# Mutating a minibinder against a Corynebacterium competence-damage related protein

The target is a competence-damage related protein from Corynebacterium, or possibly one domain of it.

Target sequence: MVDKLKQQNCTISTCESLTAGLMAATIANLPGSSQVLRGGLITYATDSKVSVAGVPGATVEEHGPVSWQCAEAMAIGAKRQFQSQWAVSLTGVAGPATQCGQPVGTVWIGVALPNGTVKSKLVADILCGPGQVVAGDRQTIRLAAVRAAAMWITDLLGLEYTNEN

Starting binder sequence: SHRLERRAERLAEAVDSGDVEAMLRAHERFADEVEARAAELAAAGNGLILVIIRYFEDDELRIRVEIRN

A model of the two together, with the target as the first chain:
């Protein structure tokens, strides 16, 4: 991921809820990350998604904080905040309690691309398969979410979306 | 709070070391403090926002913690 971002002269930023900065920390732990990581937001409380990341209030009211709509808006917010070419967001339920009727292990990833495209996926759709959830304790779920996001962004970088900008 | 700032400093040191296990341990403690602080702010009823912005300055990793009222 970091090597491909460097090769394409692209930067990335993050907007994280449940992962509480683990995505950005994992990026920063890698060699050369100072050239690609612009920064990140931790929007742990739902109201900070609106006021800090700029997620529309109607999006949170209609779809909740654990939704593809919120994940995409969070990624857009980070891209704008840090003026990066890429942005990644993570919002979901690490447990032990469920949230807004969503089971533990439900995690949405949002990705904002350089060409203005915004995409979203469930972590389980990347790691496990359709109709499944991520199993484990809180830190296991966070780590799985970060791994899935890194895998998916690496795949997206291979599709040459950045070459059109 | 002083605790959240200390956890952020320890996380930045662990990240900078390149040691994944150290990073994961430091992150878990940092995340626990983020959760505790978010719960305190919610109980106060102020609609407070926790914002954490990280920067590289002079090729050094810095994790800055910002609390908004």
């Amino acid at each position: 991921m970091v090597d491909k971002l460097k090769q394409q002269n692209c930067t990335i930023s993050t907007c994280e809820s449940l992962t509480a900065g683990l995505m950005a920390a994992t990026i920063a732990n890698l060699p050369g990350s100072s050239q690609v990581l612009r920064g990140g937001l931790i929007t742990y409380a739902t109201d900070s998604k609106v006021s800090v990341a700029g997620v529309p209030g109607a999006t949170v009211e209609e779809h909740g904080p654990v939704s593809w709509q919120c994940a995409e808006a969070m990624a857009i917010g980070a891209k704008r905040q840090f003026q990066s070419q890429w942005a990644v967001s993570l919002t979901g339920v690490a447990g032990p309690a469920t949230q807004c009727g969503q089971p533990v292990g439900t995690v949405w990833i949002g990705v904002a691309l350089p060409n203005g495209t915004v995409k979203s996926k469930l972590v389980a759709d990347i790691l496990c398969g359709p109709g499944q959830v991520v199993a484990g304790d809180r830190q296991t779920i966070r780590l799985a979410a970060v791994r899935a996001a890194a895998m998916w962004i690496t795949d997206l970088l291979g599709l040459e979306y950045t070459n059109e900008n | 709070s002083h605790r959240l700032e200390r956890r952020a400093e320890r996380l930045a040191e662990a990240v900078d070391s390149g040691d994944v296990e150290a990073m994961l341990r430091a992150h878990e403690r940092f995340a626990d403090e983020v959760e505790a602080r978010a719960a305190e702010l919610a109980a106060a009823g102020n609609g407070l926002i926790l914002v954490i912005i990280r920067y590289f300055e002079d090729d050094e990793l810095r994790i800055r913690v910002e609390i908004r009222n």

All structures and outcomes described here are computed rather than measured, so they remain unverified predictions.

1. Could Val15→Phe, in the binder's first helix, give it a tighter hold on the target? No, the predicted hold is far looser. Val15 rests against the target's Ala25, Ala28 and Asn29, and its backbone forms a hydrogen bond with Asn29. With phenylalanine there, the binder can no longer be placed reliably on the target. A likely reason is that the helices meet too closely to admit an aromatic ring. The starting design remains the current lead.

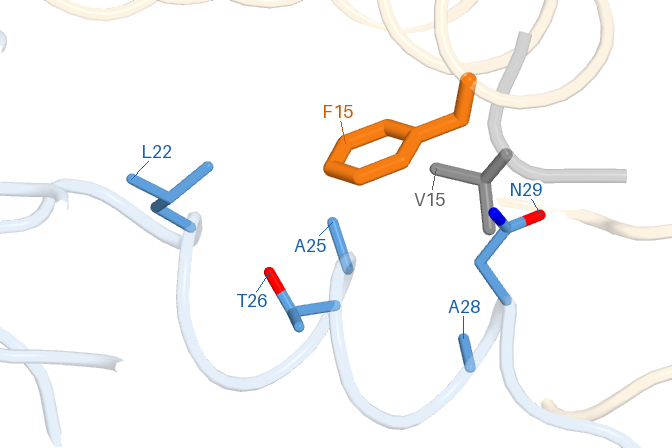
Val15→Phe, with the old side chain in gray, the new one in orange, and target residues including Ala25, Ala28 and Asn29 in blue. In every panel, a dashed line is a polar contact in that particular model; only those that persist from model to model count as bonds in the text.

2. Does Arg68→Ala, in the binder's second strand, weaken or strengthen its grip? It weakens the predicted grip greatly. Arg68 has no consistent contact with the target, yet the alanine variant finds no convincing bound position. The contacts do not explain this, although the arginine may support the binder's own fold or charge balance. Arg68 stays.

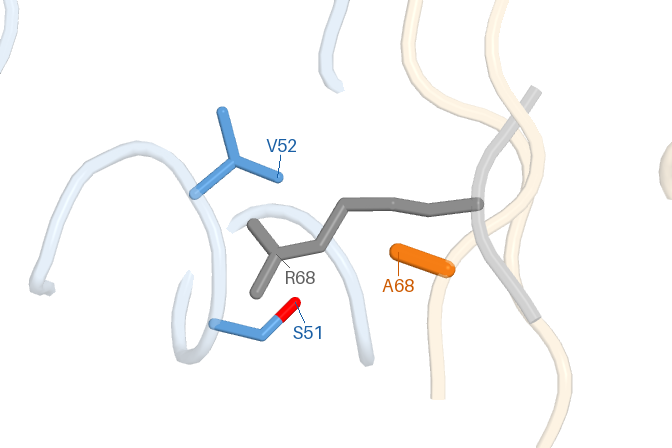
Arg68→Ala, shown with the target's Ser51 and Val52.

3. Might the Ile49→His variant, altered in the first strand, be expected to bind more poorly? Yes, poorer binding is expected. Ile49 lies against the target's Ser48 and Val52, whereas histidine touches Ser51 and hydrogen-bonds to it. Elsewhere, the binder's Ile52 and Arg54 gain backbone hydrogen bonds to the target's Ile42 and Gly40. The binder's Met23 picks up target Leu22, but both it and Val15 lose their packing against target Asn29. The new bonds apparently do not repay the lost packing, and Ile49 is retained.

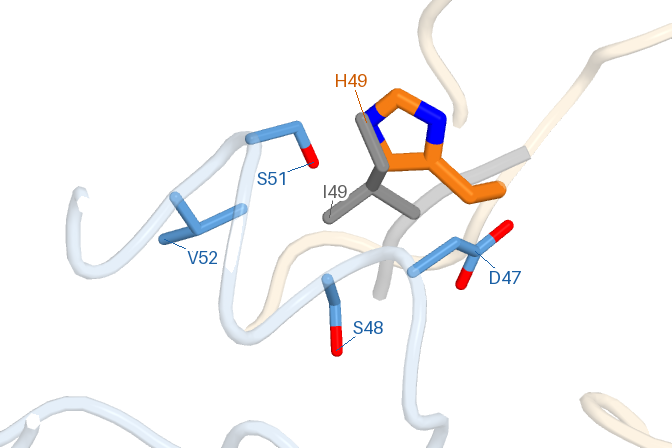
Ile49→His, shown with the target's Asp47, Ser48, Ser51 and Val52.

4. Could Asp19→Glu, in the loop between the binder's helices, tighten its hold? No, the modelled hold is much looser. Asp19 only grazes the target's Asn29, and the glutamate variant has no dependable placement. The mutation keeps the charge and adds just a methylene group, so that faint contact hardly accounts for the result. Aspartate often stabilizes the start of a helix, which may be its role here. The mutation is dropped.

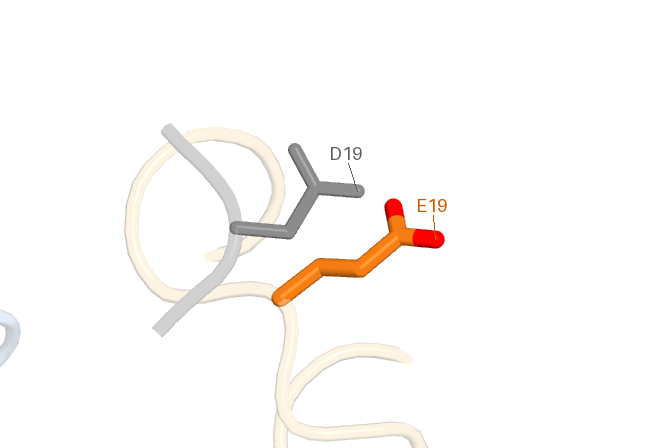
Asp19→Glu, overlaid on the earlier design's pose, with no target residue near enough to draw.

5. Is the grip weakened or strengthened by Gly18→Glu, in the same loop? It is predicted to be severely weakened. Gly18 brushes the target's Asn29, but with glutamate the bound arrangement becomes uncertain. Glycine can adopt backbone angles that strain other residues, so the turn may depend on it, or there may simply be no room for a side chain. The starting design is still the current lead.

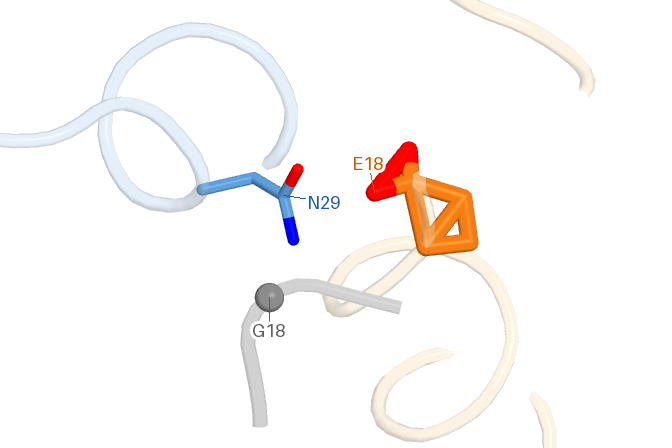
Gly18→Glu, overlaid on the earlier design's pose, with the target's Asn29.

6. Might Leu61→Phe, in the second strand, be expected to make binding poorer? No, this variant is predicted to bind better. Both side chains sit against the target's Ala28, and the only other change is that the binder's Val15 stops packing against target Asn29. No new partner explains the gain, but the broad ring may cover the small alanine more fully. The variant becomes the current lead, and Phe61 is carried forward.

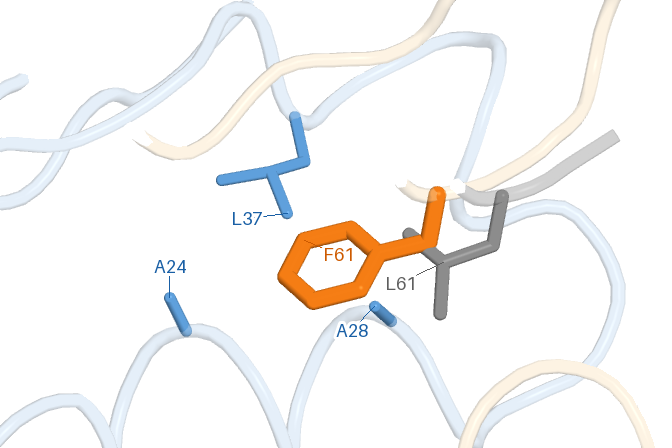
Leu61→Phe, shown with the target's Ala24, Ala28 and Leu37.

7. Could His27→Glu, in the second helix, give a firmer hold? No, the computed hold is far weaker. His27 hydrogen-bonds to the backbone of the target's Thr19, Ala20 and Leu22, leans on Leu22, and also hydrogen-bonds to Gln139. The glutamate variant yields no trustworthy complex. Histidine can both donate and accept hydrogen bonds, while charged glutamate only accepts them, so it probably cannot sustain this network and would be costly to bury. His27 stays.

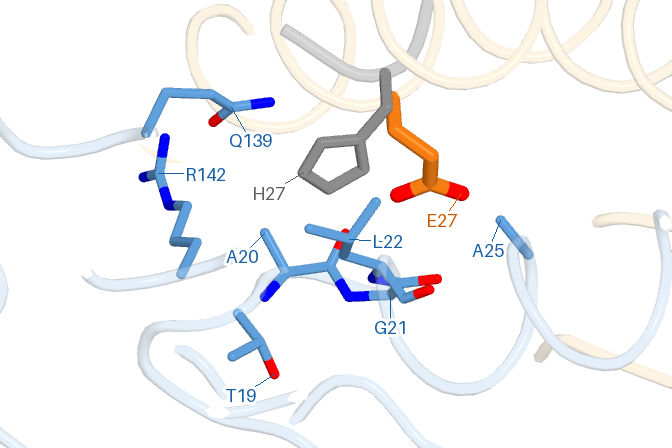
His27→Glu, overlaid on the earlier design's pose, with target residues including Thr19, Ala20, Leu22 and Gln139.

8. Does Ile53→Val, in the first strand, weaken or strengthen the grip? Neither, as the predicted grip is essentially unchanged. Valine meets the target's Phe82 just as isoleucine does. Both are branched, nonpolar residues well suited to a strand, and the extra carbon of isoleucine seems to add little. The current lead keeps Ile53.

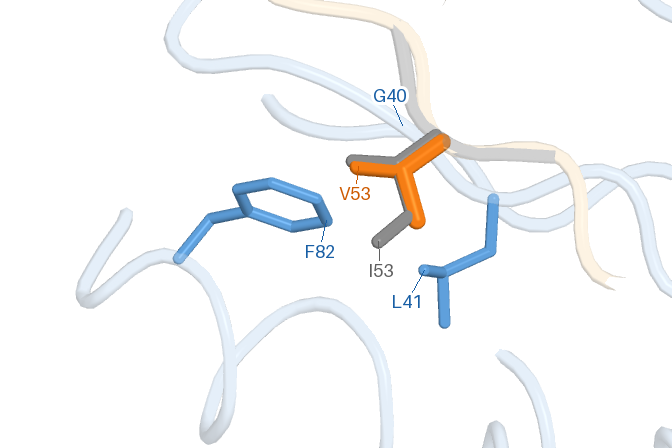
Ile53→Val, shown with the target's Gly40, Leu41 and Phe82.

9. Might the Phe30→Ile variant, changed in the second helix, bind more poorly? Yes, far poorer binding is expected. Phe30 presses against the target's Ile42, and with isoleucine the binder has no well-defined place on the target. Being nonpolar is apparently not enough here. The shorter side chain may fail to fill the ring's space, and its branching near the backbone is less favorable in a helix. Phe30 is kept.

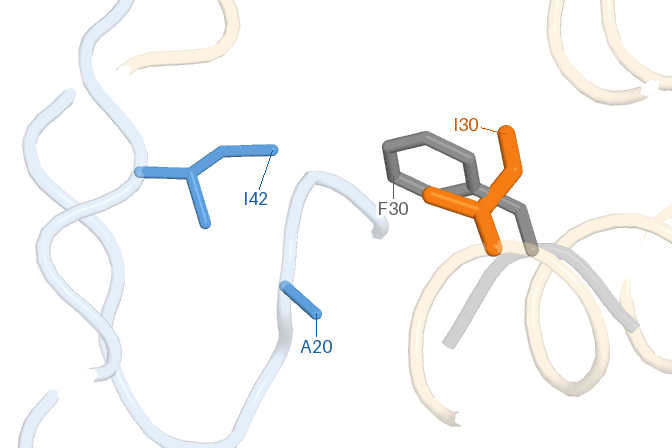
Phe30→Ile, shown with the target's Ala20 and Ile42.

10. Could Asp59→Ile, in the loop between the binder's strands, produce a tighter hold? No, the predicted hold stays similar. Asp59 lightly touches the target's Ser34, while isoleucine has no lasting partner. The binder's Phe56 also loses contact with target Ser33, Ser34 and Leu37, as its Phe61 gains contact with target Ala25. These shifts may offset each other, and the mutation is not adopted.

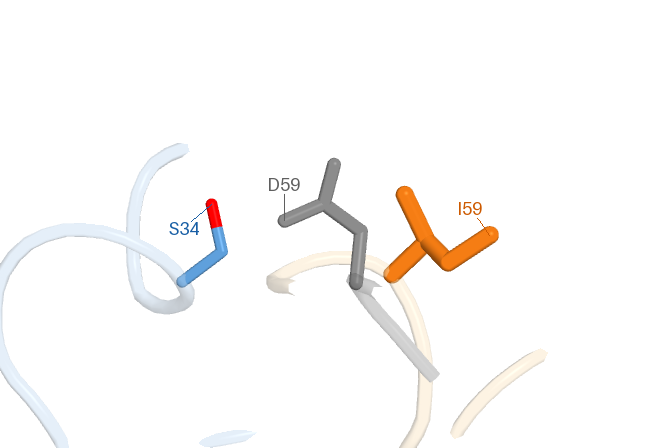
Asp59→Ile, shown with the target's Ser34.

11. Would Val20→Glu, at the start of the second helix, weaken or strengthen the grip? It strengthens the modelled grip. Either residue only skims the target's Asn29, so the contacts offer no explanation. Glutamate is generally favorable in the first turn of a helix and tolerates water better than valine, so it may steady the binder itself. This variant, carrying Glu20 and Phe61, becomes the current lead.

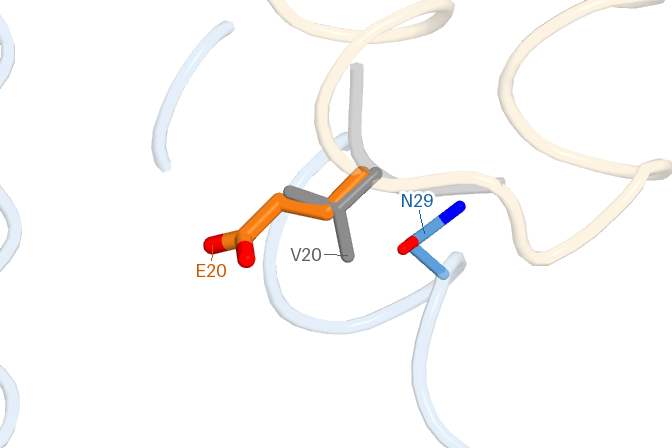
Val20→Glu, shown with the target's Asn29.

12. Should we expect poorer binding from Ile53→Thr, in the first strand? No, predicted binding is similar. In this comparison, Ile53 is modelled against the target's Gly40 and Ile42, with a hydrogen bond from its backbone to that of Gly40. The smaller, more polar threonine only grazes target Gly39, and the binder's Ala38 loses contact with target Tyr44. Since the partners of Ile53 vary between predictions, these contacts may contribute little. The current lead is unchanged.

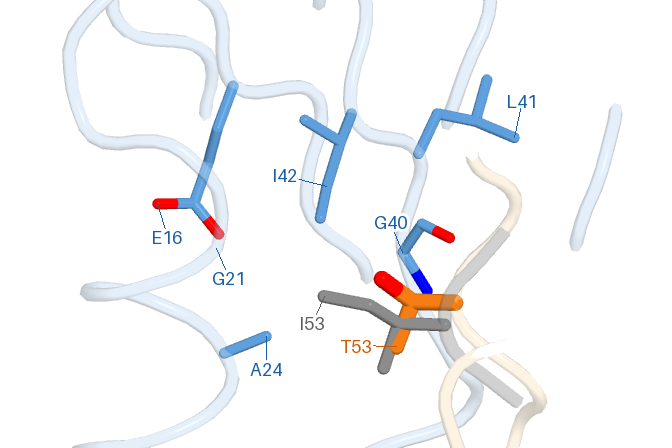
Ile53→Thr, shown with target residues including Gly40, Leu41 and Ile42.

13. Could Arg54→Gln, in the first strand, give the binder a tighter hold? Yes, a far tighter hold is predicted. Arg54 contacts the target's Ala24 in the starting design, but in the current lead it merely brushes target Gly39. Glutamine nestles against the target's Gly21, Gly40 and Ile42, hydrogen-bonds to the backbone of Gly21, and pairs backbone to backbone with Gly40. The binder's Ile49 also gains contact with target Ser51 and its Leu50 backbone bonds to target Ser48, though its Ala38 leaves target Tyr44. A shorter, neutral side chain plausibly fits this glycine-lined surface and lets the strand settle closer. Gln54 joins Glu20 and Phe61 in the current lead.

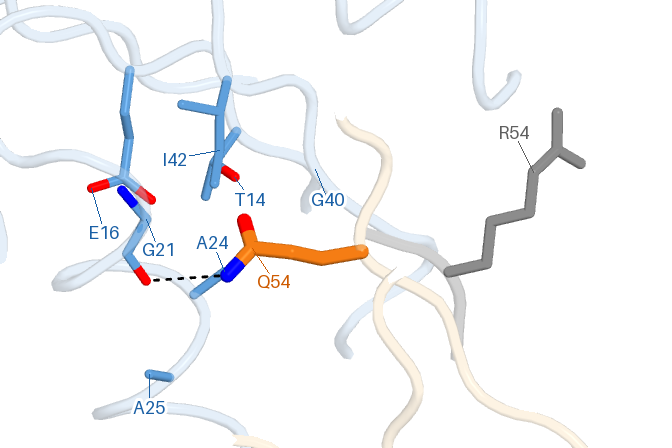
Arg54→Gln, shown with target residues including Gly21, Ala24, Gly40 and Ile42.

14. Does Val51→Ala, earlier in that strand, loosen or tighten the grip? Neither, since the computed grip is about the same. Alanine still reaches the target's Val52, as valine does, which suggests that a methyl group suffices here. The contact of the binder's Ile49 with target Ser51 and the bond of its Leu50 to target Ser48 disappear, apparently at little cost. The current lead retains Val51.

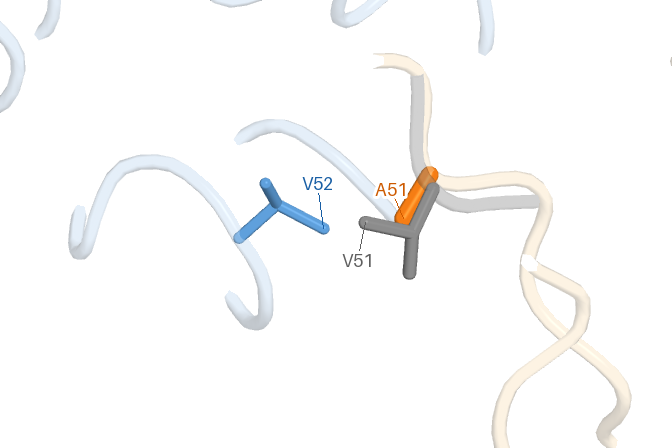
Val51→Ala, shown with the target's Val52.

15. Might the Asp59→Ala variant, altered in the loop between the strands, bind more poorly? No, similar binding is expected. In the current lead, Asp59 hydrogen-bonds to the target's Ser34, which alanine scarcely reaches. Together with the isoleucine variant, this suggests that the position contributes little, perhaps because water can satisfy the serine equally well. Asp59 remains.

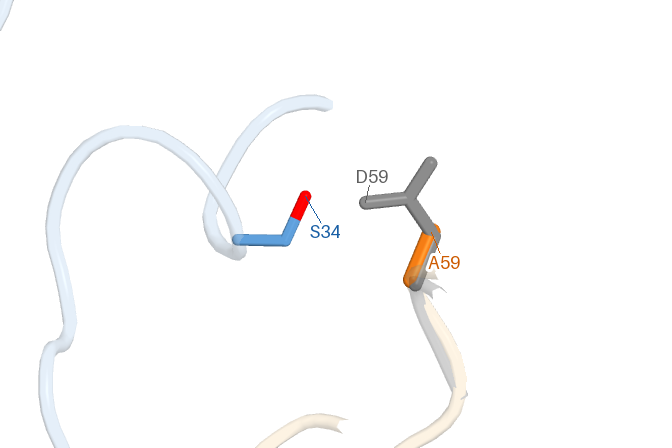
Asp59→Ala, shown with the target's Ser34.

16. Could Phe56→Tyr, in the first strand, make the hold tighter? No, the modelled hold stays similar. Phe56 lies across the target's Ala28, Ser33, Ser34 and Leu37. Tyrosine stays against Ser34 and Leu37 and hydrogen-bonds to Ser33, but no longer rests on Ala28. Trading some packing for a polar bond seems to come out even, and Phe56 is kept.

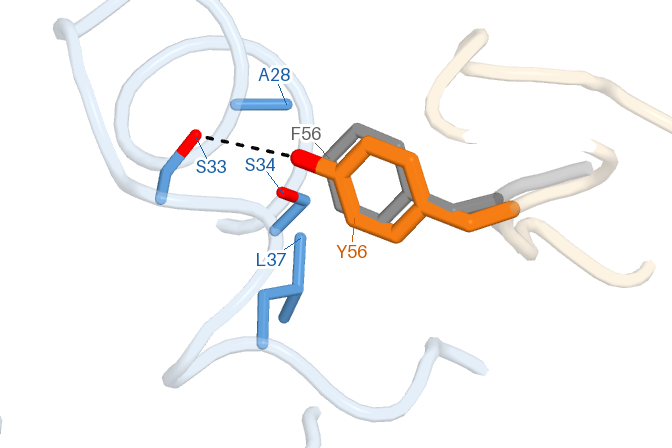
Phe56→Tyr, shown with the target's Ala28, Ser33, Ser34 and Leu37.

17. Is the grip weaker or stronger with Ile53→Leu, in the first strand? Neither, for the predicted grip hardly changes. Ile53 here rests on the target's Phe82, while leucine makes only glancing contact with Gly40, Leu41 and Phe82. The binder's Ile49 loses target Ser51, and its Leu50 loses the bond to target Ser48. As with valine and threonine, the exact shape at position 53 appears unimportant. The mutation is not carried forward.

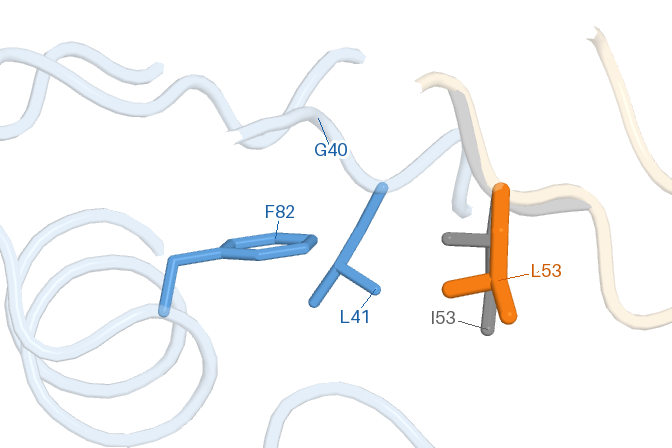
Ile53→Leu, shown with the target's Gly40, Leu41 and Phe82.

The best design overall is variant 13, which combines Val20→Glu, Arg54→Gln and Leu61→Phe. It is predicted to bind far better than the starting design, and its interface is modelled with confidence.

Final binder sequence: SHRLERRAERLAEAVDSGDEEAMLRAHERFADEVEARAAELAAAGNGLILVIIQYFEDDEFRIRVEIRN

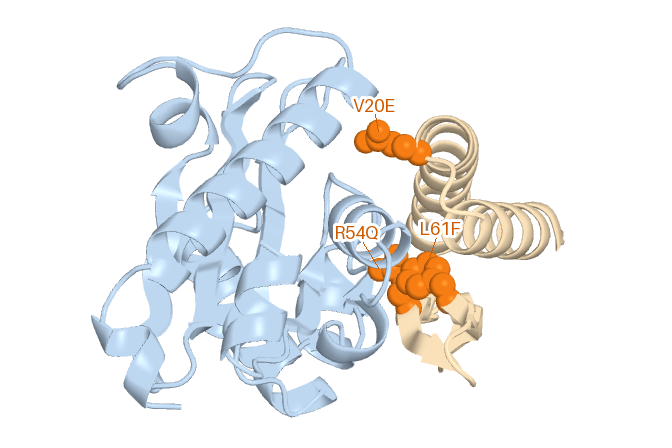
The whole final complex, with the target in pale blue, the binder in pale orange, and side chains that differ from the start as orange spheres.

What, then, does this target want from a binder? On the binder's helices, the predictions favor a compact valine at 15 against target Ala25 and Ala28, histidine at 27 to bond with the target backbone around Ala20, and phenylalanine at 30 over target Ile42. Glutamate is preferred to valine at 20, perhaps indirectly. The binder's Met23 and Val34 add packing, and its Asp32 and Glu35 form salt bridges with target Arg138, though no variant tests these residues.

Along the binder's strands, the predictions favor backbone pairing with target Gly40 and Ile42, neutral glutamine over arginine at 54, nonpolar isoleucine over histidine at 49, and phenylalanine over leucine at 61. Binder positions 51, 53 and 59 tolerate the substitutions tried, and 56 accepts either phenylalanine or tyrosine.

The predictions argue against a bulky ring at binder position 15, a negative charge at 27 and a shorter, branched side chain at 30. They also favor keeping the binder's Gly18, Asp19 and Arg68, since a residue that makes little contact with the target is not necessarily free to change.